Client: Which surface of the target does this nanobody cover?

Consultant: The target is a bacterial integron-associated effector binding domain protein. The binder covers one face of a helix and a neighbouring patch rich in aromatic side chains. All structures and outcomes here come from computer prediction, not from measurement.

Client: The target sequence is: MKNIISGLFVRTTNENNKASEDLGNLWGEFIQKDLKSEFGENIVSPLVYVVYTNYENDFKKGDYDVYLGFKVKEKTSDFPSIFVEEEKFQIFEFDYNSVEDIAEAWKKIWAMTDLPRKYSFDLEEYDFENKKFKIYISLK

The starting binder, with both chains numbered sequentially rather than by an antibody scheme, is: EVQLVESGGGLVQAGESLRLSCAASGSTSKDNIYGWYRQPPGKQREGVAAITPGGNTHYAESVKGRFAISKANAKNTVYLQMNSLRPEDTAVYYCKVLSFPVEYWGQGTQVTVSS

Backbone model:
């Protein structure tokens, strides 16, 4: 089964704190639109995904694409979609209660200088019911 | 755990205004995203407005220019100012907070707009 993530899209960068503003707005739009109701039975699971891809460079410099949404059975023309191919991922699992825990998780990953990141796809996977999130880092 | 209580609903005439309040109690975060949703009679629930921790707002097209979402962080309260109300705005209005990673919903408050 292909991993299709459908939802909202923005292209952003970590430079000059642009990503902080753009991702905040993306989540605000996500809450306002109620995409879960919009997609209905097309949703594969209740998990919410953030997909980072199409990096110009790495996490320090350059633009990249962000998708925020749900795994769906079929893409629709009404919403941006991305096919996430199977990759070799290192998976990091966290318990968390705040956005600060997410930022700390990324800070830890960025400090891993020996992590052979591929920069093809990186994902955040949110399980709102169980208060867990995972970060998937694509590896060479 | 967060509890949300909506208030301010009622019966009004078309063209009038109402202000809904949603008071959050319990463990809350300054990084919450608040939203207002509504369910018109016999219809699917729909998103109305959202406000981010940074104060950026988002609205459904049907309410842009008429409704305004705001928050008072010191009171853990979010508001929906509804101006120029129309009969099609009749619905049960729900408050939602996303306190990552958990969603909390209020019980709803009825707004009825007569012509």
């Amino acid at each position: 089964m292909k991993n299709i993530i459908s939802g909202l899209f923005v292209r952003t960068t970590n430079e000059n704190n642009k990503a902080s503003e753009d991702l905040g707005n993306l989540w605000g739009e996500f809450i306002q639109k109620d995409l879960k109701s919009e997609f209905g039975e097309n949703i594969v699971s209740p998990l919410v995904y953030v997909v980072y891809t199409n990096y110009e460079n790495d996490f320090k410099k350059g633009d990249y694409d962000v998708y925020l949404g749900f795994k769906v059975k079929e893409k629709t023309s009404d919403f941006p979609s991305i096919f996430v191919e199977e990759e070799k991922f290192q998976i990091f699992e966290f318990d968390y209660n705040s956005v600060e825990d997410i930022a700390e998780a990324w800070k830890k990953i960025w400090a891993m200088t020996d992590l052979p990141r591929k920069y093809s796809f990186d994902l955040e996977e949110y399980d709102f019911e169980n208060k867990k999130f995972k970060i998937y880092i694509s590896l060479k | 755990e967060v509890q949300l209580v909506e208030s301010g609903g009622g019966l009004v005439q078309a063209g009038e205004s109402l202000r809904l309040s949603c008071a959050a109690s319990g463990s809350t975060s300054k990084d919450n995203i608040y939203g207002w949703y509504r369910q018109p009679p016999g219809k699917q629930r729909e998103g109305v407005a959202a406000i981010t921790p940074g104060g950026n707002t988002h609205y459904a097209e049907s309410v842009k220019g008429r409704f305004a979402i705001s928050k008072a962080n010191a009171k853990n309260t979010v508001y929906l100012q509804m101006n120029s109300l129309r009969p099609e705005d009749t619905a049960v209005y729900y408050c939602k907070v996303l306190s990552f990673p958990v969603e909390y919903w209020g019980q709803g408050t009825q707004v009825t707009v007569s012509s």

In the binder's CDR2, Y59 only brushes target Q32. Is Y59F an upgrade?

Consultant: More of a predicted sidegrade, so the working design stays. F59 brushes Q32 too, which suggests the hydroxyl contributes little.

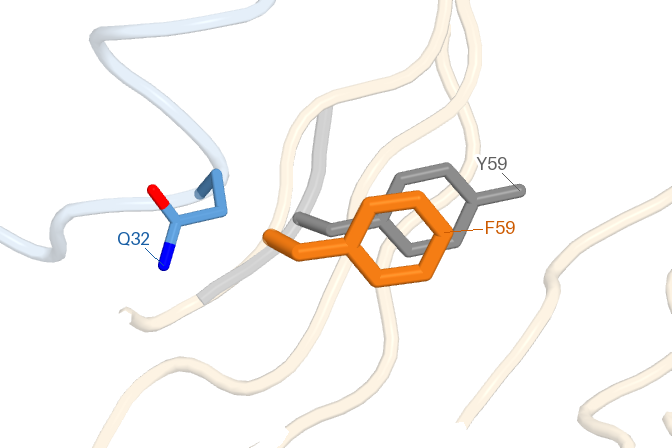
Y59F beside target Q32, with the old side chain gray, the new one orange and target residues blue. These views use one predicted model apiece and draw its polar contacts as dashes; the description keeps to bonds found in a majority of the models.

Client: Binder P101, in CDR3, rests against target Y96, F128 and K131. A colleague and I disagree about P101L. What is your opinion?

Consultant: Predicted binding is poorer, with no reliable pose. Proline's ring may both shape the loop and suit its aromatic neighbours.

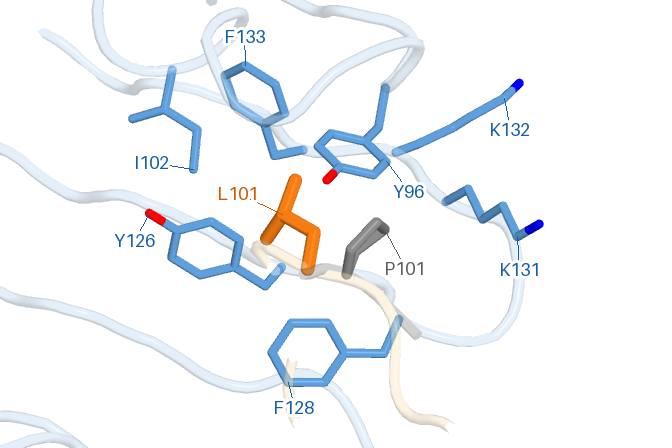
P101L among target Y96, Y126, F128 and K131.

Client: What happens to affinity with Y59V+L98G? Binder Y59 grazes target Q32, and L98, in CDR3, meets target I31.

Consultant: Predicted affinity falls, and the binder's placement becomes uncertain. Losing leucine's hydrophobic contact is a plausible cause, but this design cannot separate the two replacements.

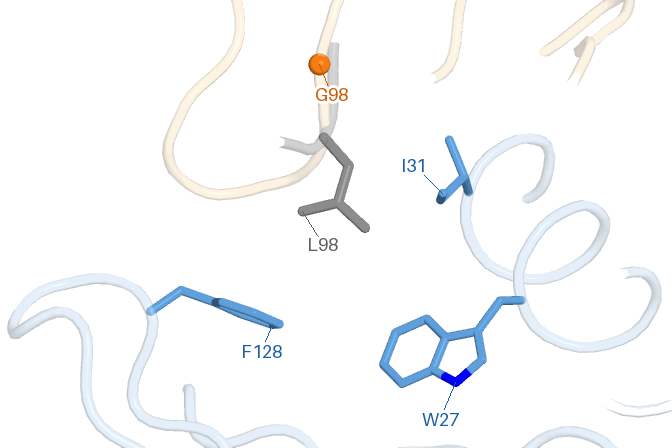
L98G near target W27, I31 and F128.

Client: Binder I33, in CDR1, lies against target W27 and I31, while E103, in CDR3, has no steady partner. Does I33N+E103V strengthen the hold?

Consultant: No, modelled binding weakens and no clear pose emerges. A polar amide probably suits that greasy patch poorly, though E103V may share the blame.

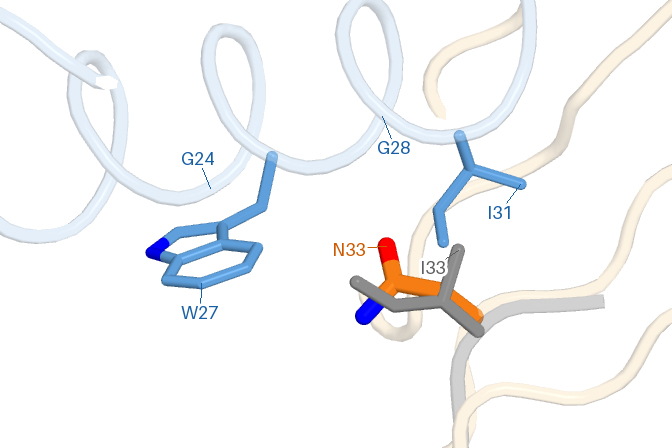
I33N near target G24, W27, G28 and I31.

Client: In CDR3, binder F100 contacts target W27, Y96, V99, I102, Y126 and F128, and binder V102 grazes target K131. Describe F100L+V102A.

Consultant: Improvement, predicted to be large, making this the working design. L100 keeps target W27, Y126 and F128 and forms a backbone hydrogen bond with target V99. Binder A102 and Y104 meet target K131, and binder E103 reaches target F128. Smaller side chains may let the loop settle better, but neither replacement can be credited alone.

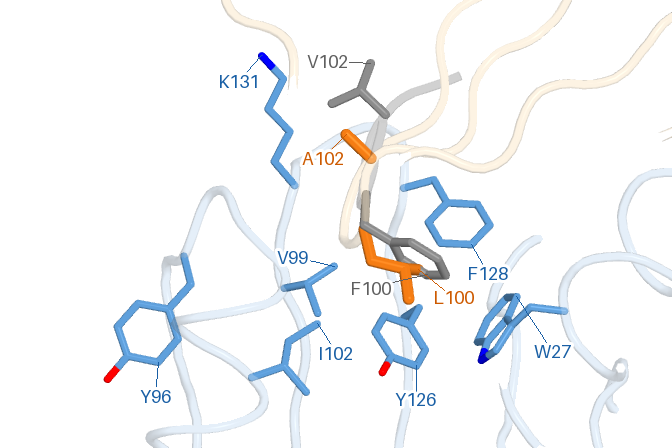
F100L+V102A with target W27, Y96, V99, Y126, F128 and K131.

Client: Binder G35, by CDR1, makes faint contact with target I31. Is binding enhanced by G35R?

Consultant: No, it is greatly diminished in the prediction, with no dependable pose. Arginine likely finds no room against the target helix.

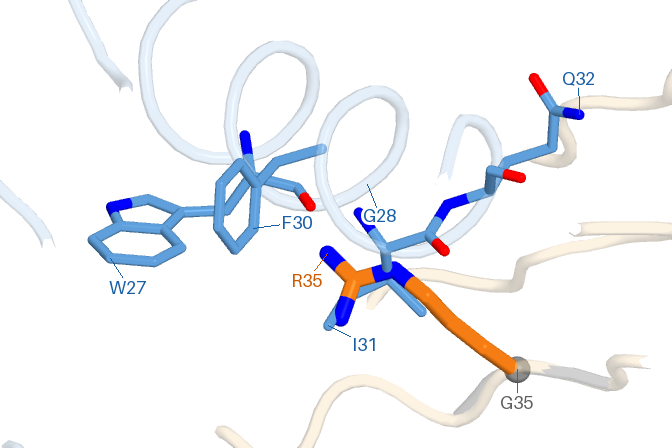
G35R laid onto the earlier design's pose, near target W27, G28, I31 and Q32.

Client: Is G35W+E103K an upgrade? Binder G35 skims target I31, and binder E103 now leans on target F128.

Consultant: No, a large predicted downgrade, again without a clear pose. Crowding at position 35 would fit both arginine and tryptophan, although the charge reversal could also matter.

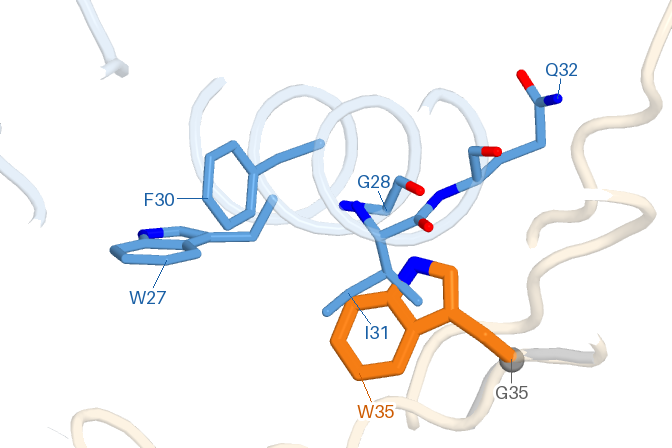
G35W laid onto the earlier design's pose, near target W27, G28, I31 and Q32.

Client: Binder D31, in CDR1, touches target V99 and sits near the like charge of target E100. My colleague wonders whether D31Y binds better or worse.

Consultant: Much worse, by prediction, and the pose is uncertain. Removing a repulsion might have been expected to help, so the contacts don't explain this.

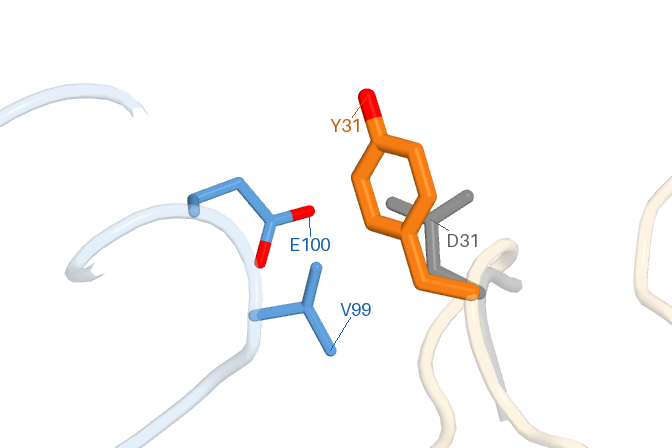
D31Y beside target V99 and E100.

Client: What happens to affinity with I33L, where the binder's isoleucine meets target W27 and I31?

Consultant: Computed affinity falls sharply. Leucine touches the same pair, but the pose shifts, and binder L100 loses target W27 and its backbone bond to target V99. Isoleucine's shape seems to matter as well as its greasiness.

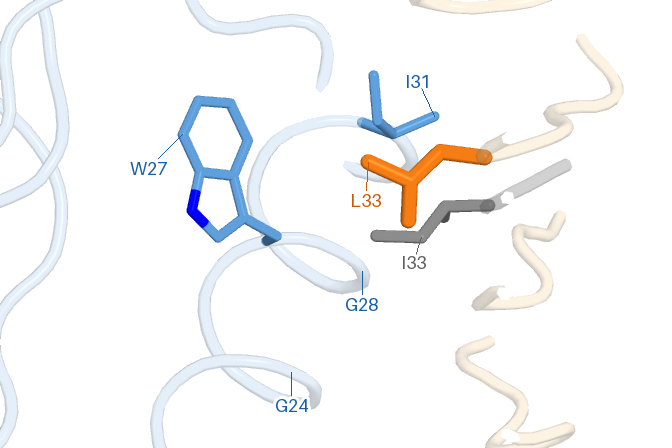
I33L near target G24, W27, G28 and I31.

Client: Binder L98 now nestles among target W27, I31 and F128. Does L98W strengthen the hold?

Consultant: No, predicted binding is far weaker, with no settled pose. The indole is probably too bulky for that space.

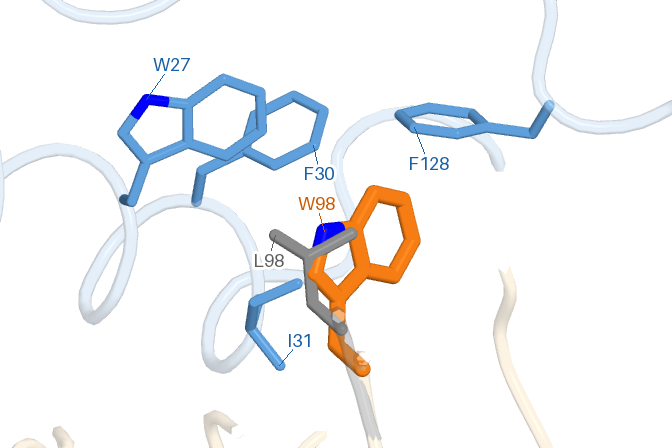
L98W among target W27, F30, I31 and F128.

Client: And a verdict on L98G alone, at that same site?

Consultant: Decline, a steep one in the model, which cannot place the binder reliably. Glycine presumably leaves a gap where tryptophan overfills. This fits the earlier result with Y59V+L98G.

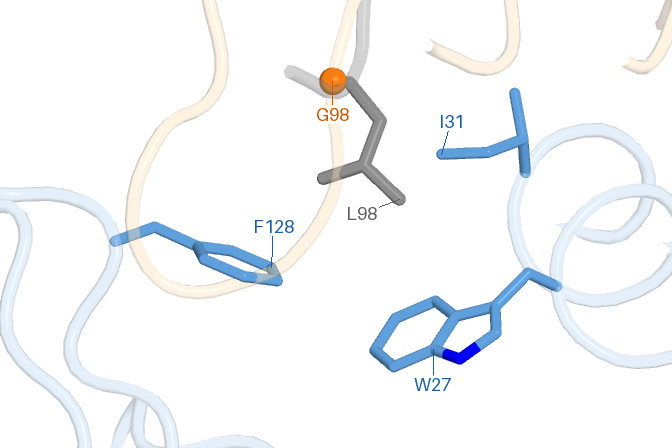
L98G laid onto the earlier design's pose, near target W27, I31 and F128.

Client: Binder L100 touches target W27, Y126 and F128, and bonds to target V99 through the backbone. Is binding enhanced by L100I?

Consultant: No, predicted binding is essentially unaltered, so leucine stays. I100 retains only Y126, while binder G47 regains a backbone hydrogen bond to target Q32. The contacts don't clearly explain the tie.

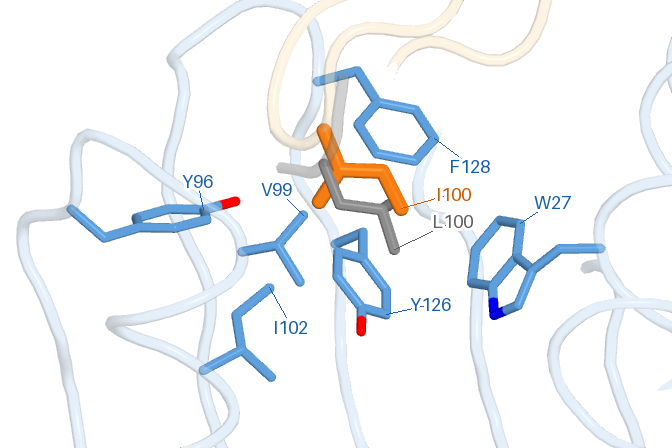
L100I among target W27, Y96, V99, Y126 and F128.

Client: Binder S99, in CDR3, has no steady target contact. Is S99Q an upgrade?

Consultant: Yes, a predicted upgrade, and it joins the working design. Q99 has no steady contact either, but binder L100 gains target I102, and binder P101 hydrogen bonds through its backbone to target Y96, which binder A102 also touches. Binder D31 is no longer close to target E100. The effect is probably indirect, through how the loop sits.

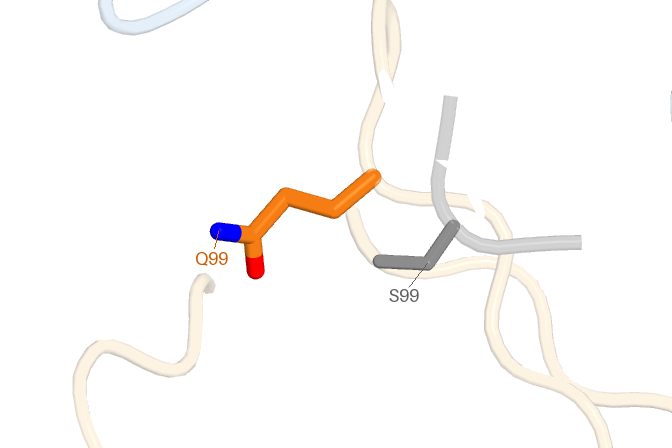
S99Q, with no target residue close enough to draw.

Client: Binder L100 now contacts target W27, I102, Y126 and F128, with a backbone bond to I102. My colleague asks how L100M compares.

Consultant: It is predicted to bind more poorly. M100 reaches target Y96 and V99 but loses I102, and binder P101 loses its bond to Y96. The longer, more flexible chain may unseat the loop.

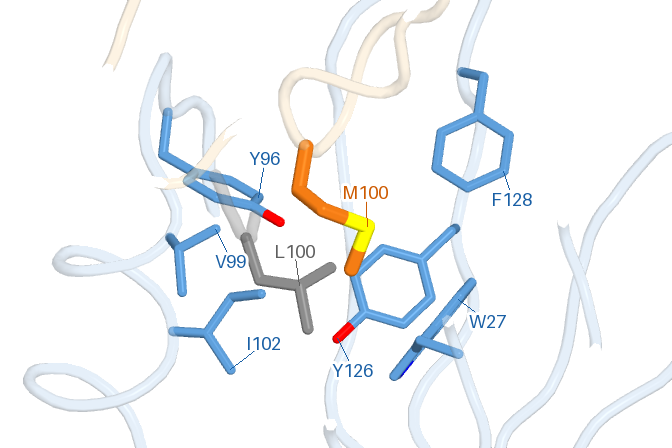
L100M among target W27, Y96, V99, I102, Y126 and F128.

Client: Binder H58, in CDR2, lies over target G28, E29 and Q32. What happens to affinity with H58F?

Consultant: Predicted affinity rises, and the working design takes it on. F58 keeps those contacts and adds target N25. A larger, nonpolar ring likely covers the helix better where glycine leaves it open.

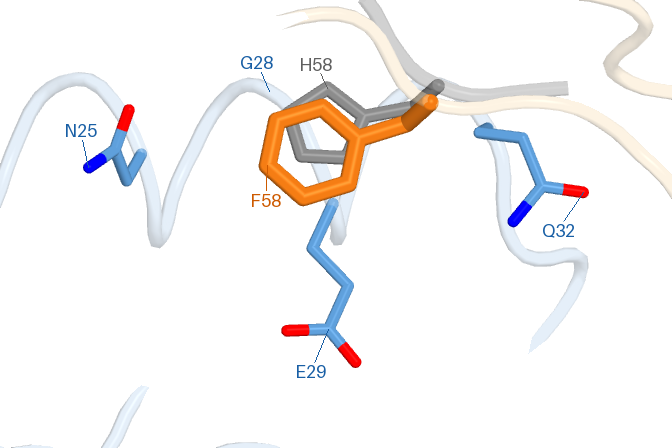
H58F over target N25, G28, E29 and Q32.

Client: Binder L100 still sits among target W27, I102, Y126 and F128. Does L100V strengthen the hold?

Consultant: No, modelled binding gets far weaker. V100 keeps W27 and Y126 and gains a backbone bond to target Y96, but loses I102 and F128. Valine is probably too short, whereas leucine and isoleucine are about the size this site takes.

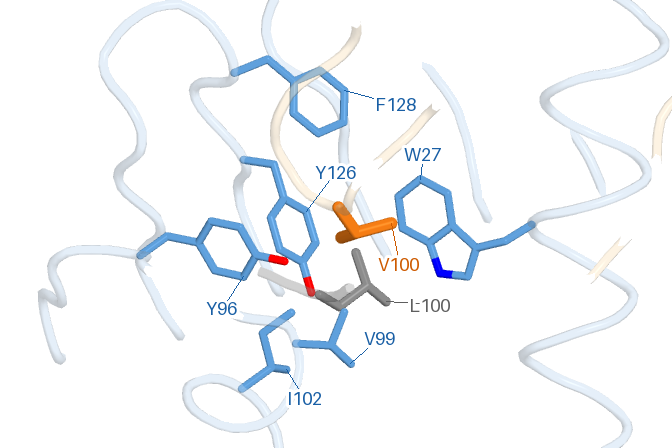
L100V among target W27, Y96, I102, Y126 and F128.

Client: Which design is best overall?

Consultant: The one carrying H58F+S99Q+F100L+V102A, predicted with a confident interface to bind far better than the start: EVQLVESGGGLVQAGESLRLSCAASGSTSKDNIYGWYRQPPGKQREGVAAITPGGNTFYAESVKGRFAISKANAKNTVYLQMNSLRPEDTAVYYCKVLQLPAEYWGQGTQVTVSS

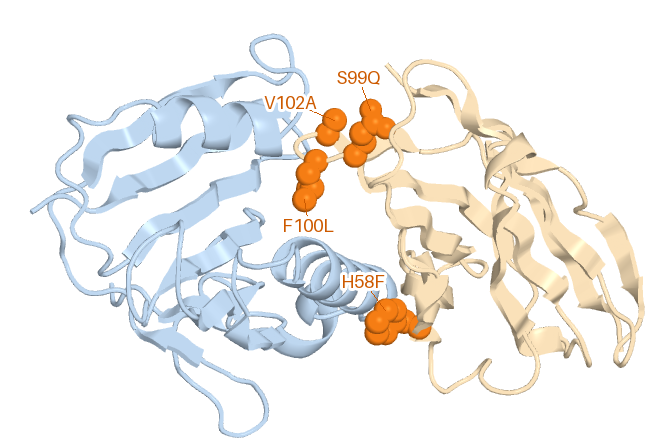
The final complex, target pale blue and binder pale orange, with side chains that differ from the start as orange spheres.

Client: So what does this target want from a binder?

Consultant: The predictions favor well-fitted hydrophobic side chains. Binder I33 and L98 cover target W27 and I31, binder L100 sits among target W27, I102, Y126 and F128, and binder P101 meets target Y96 and F133. Along the target helix they favor phenylalanine at binder position 58, while binder Y37 and N56, never varied, hydrogen bond to target I31 and N25. They also favor binder Q99, and A102 together with L100.

On the binder, they argue against bulk at 35, tyrosine at 31, leucine at 33 or 101, glycine or tryptophan at 98, and methionine or valine at 100.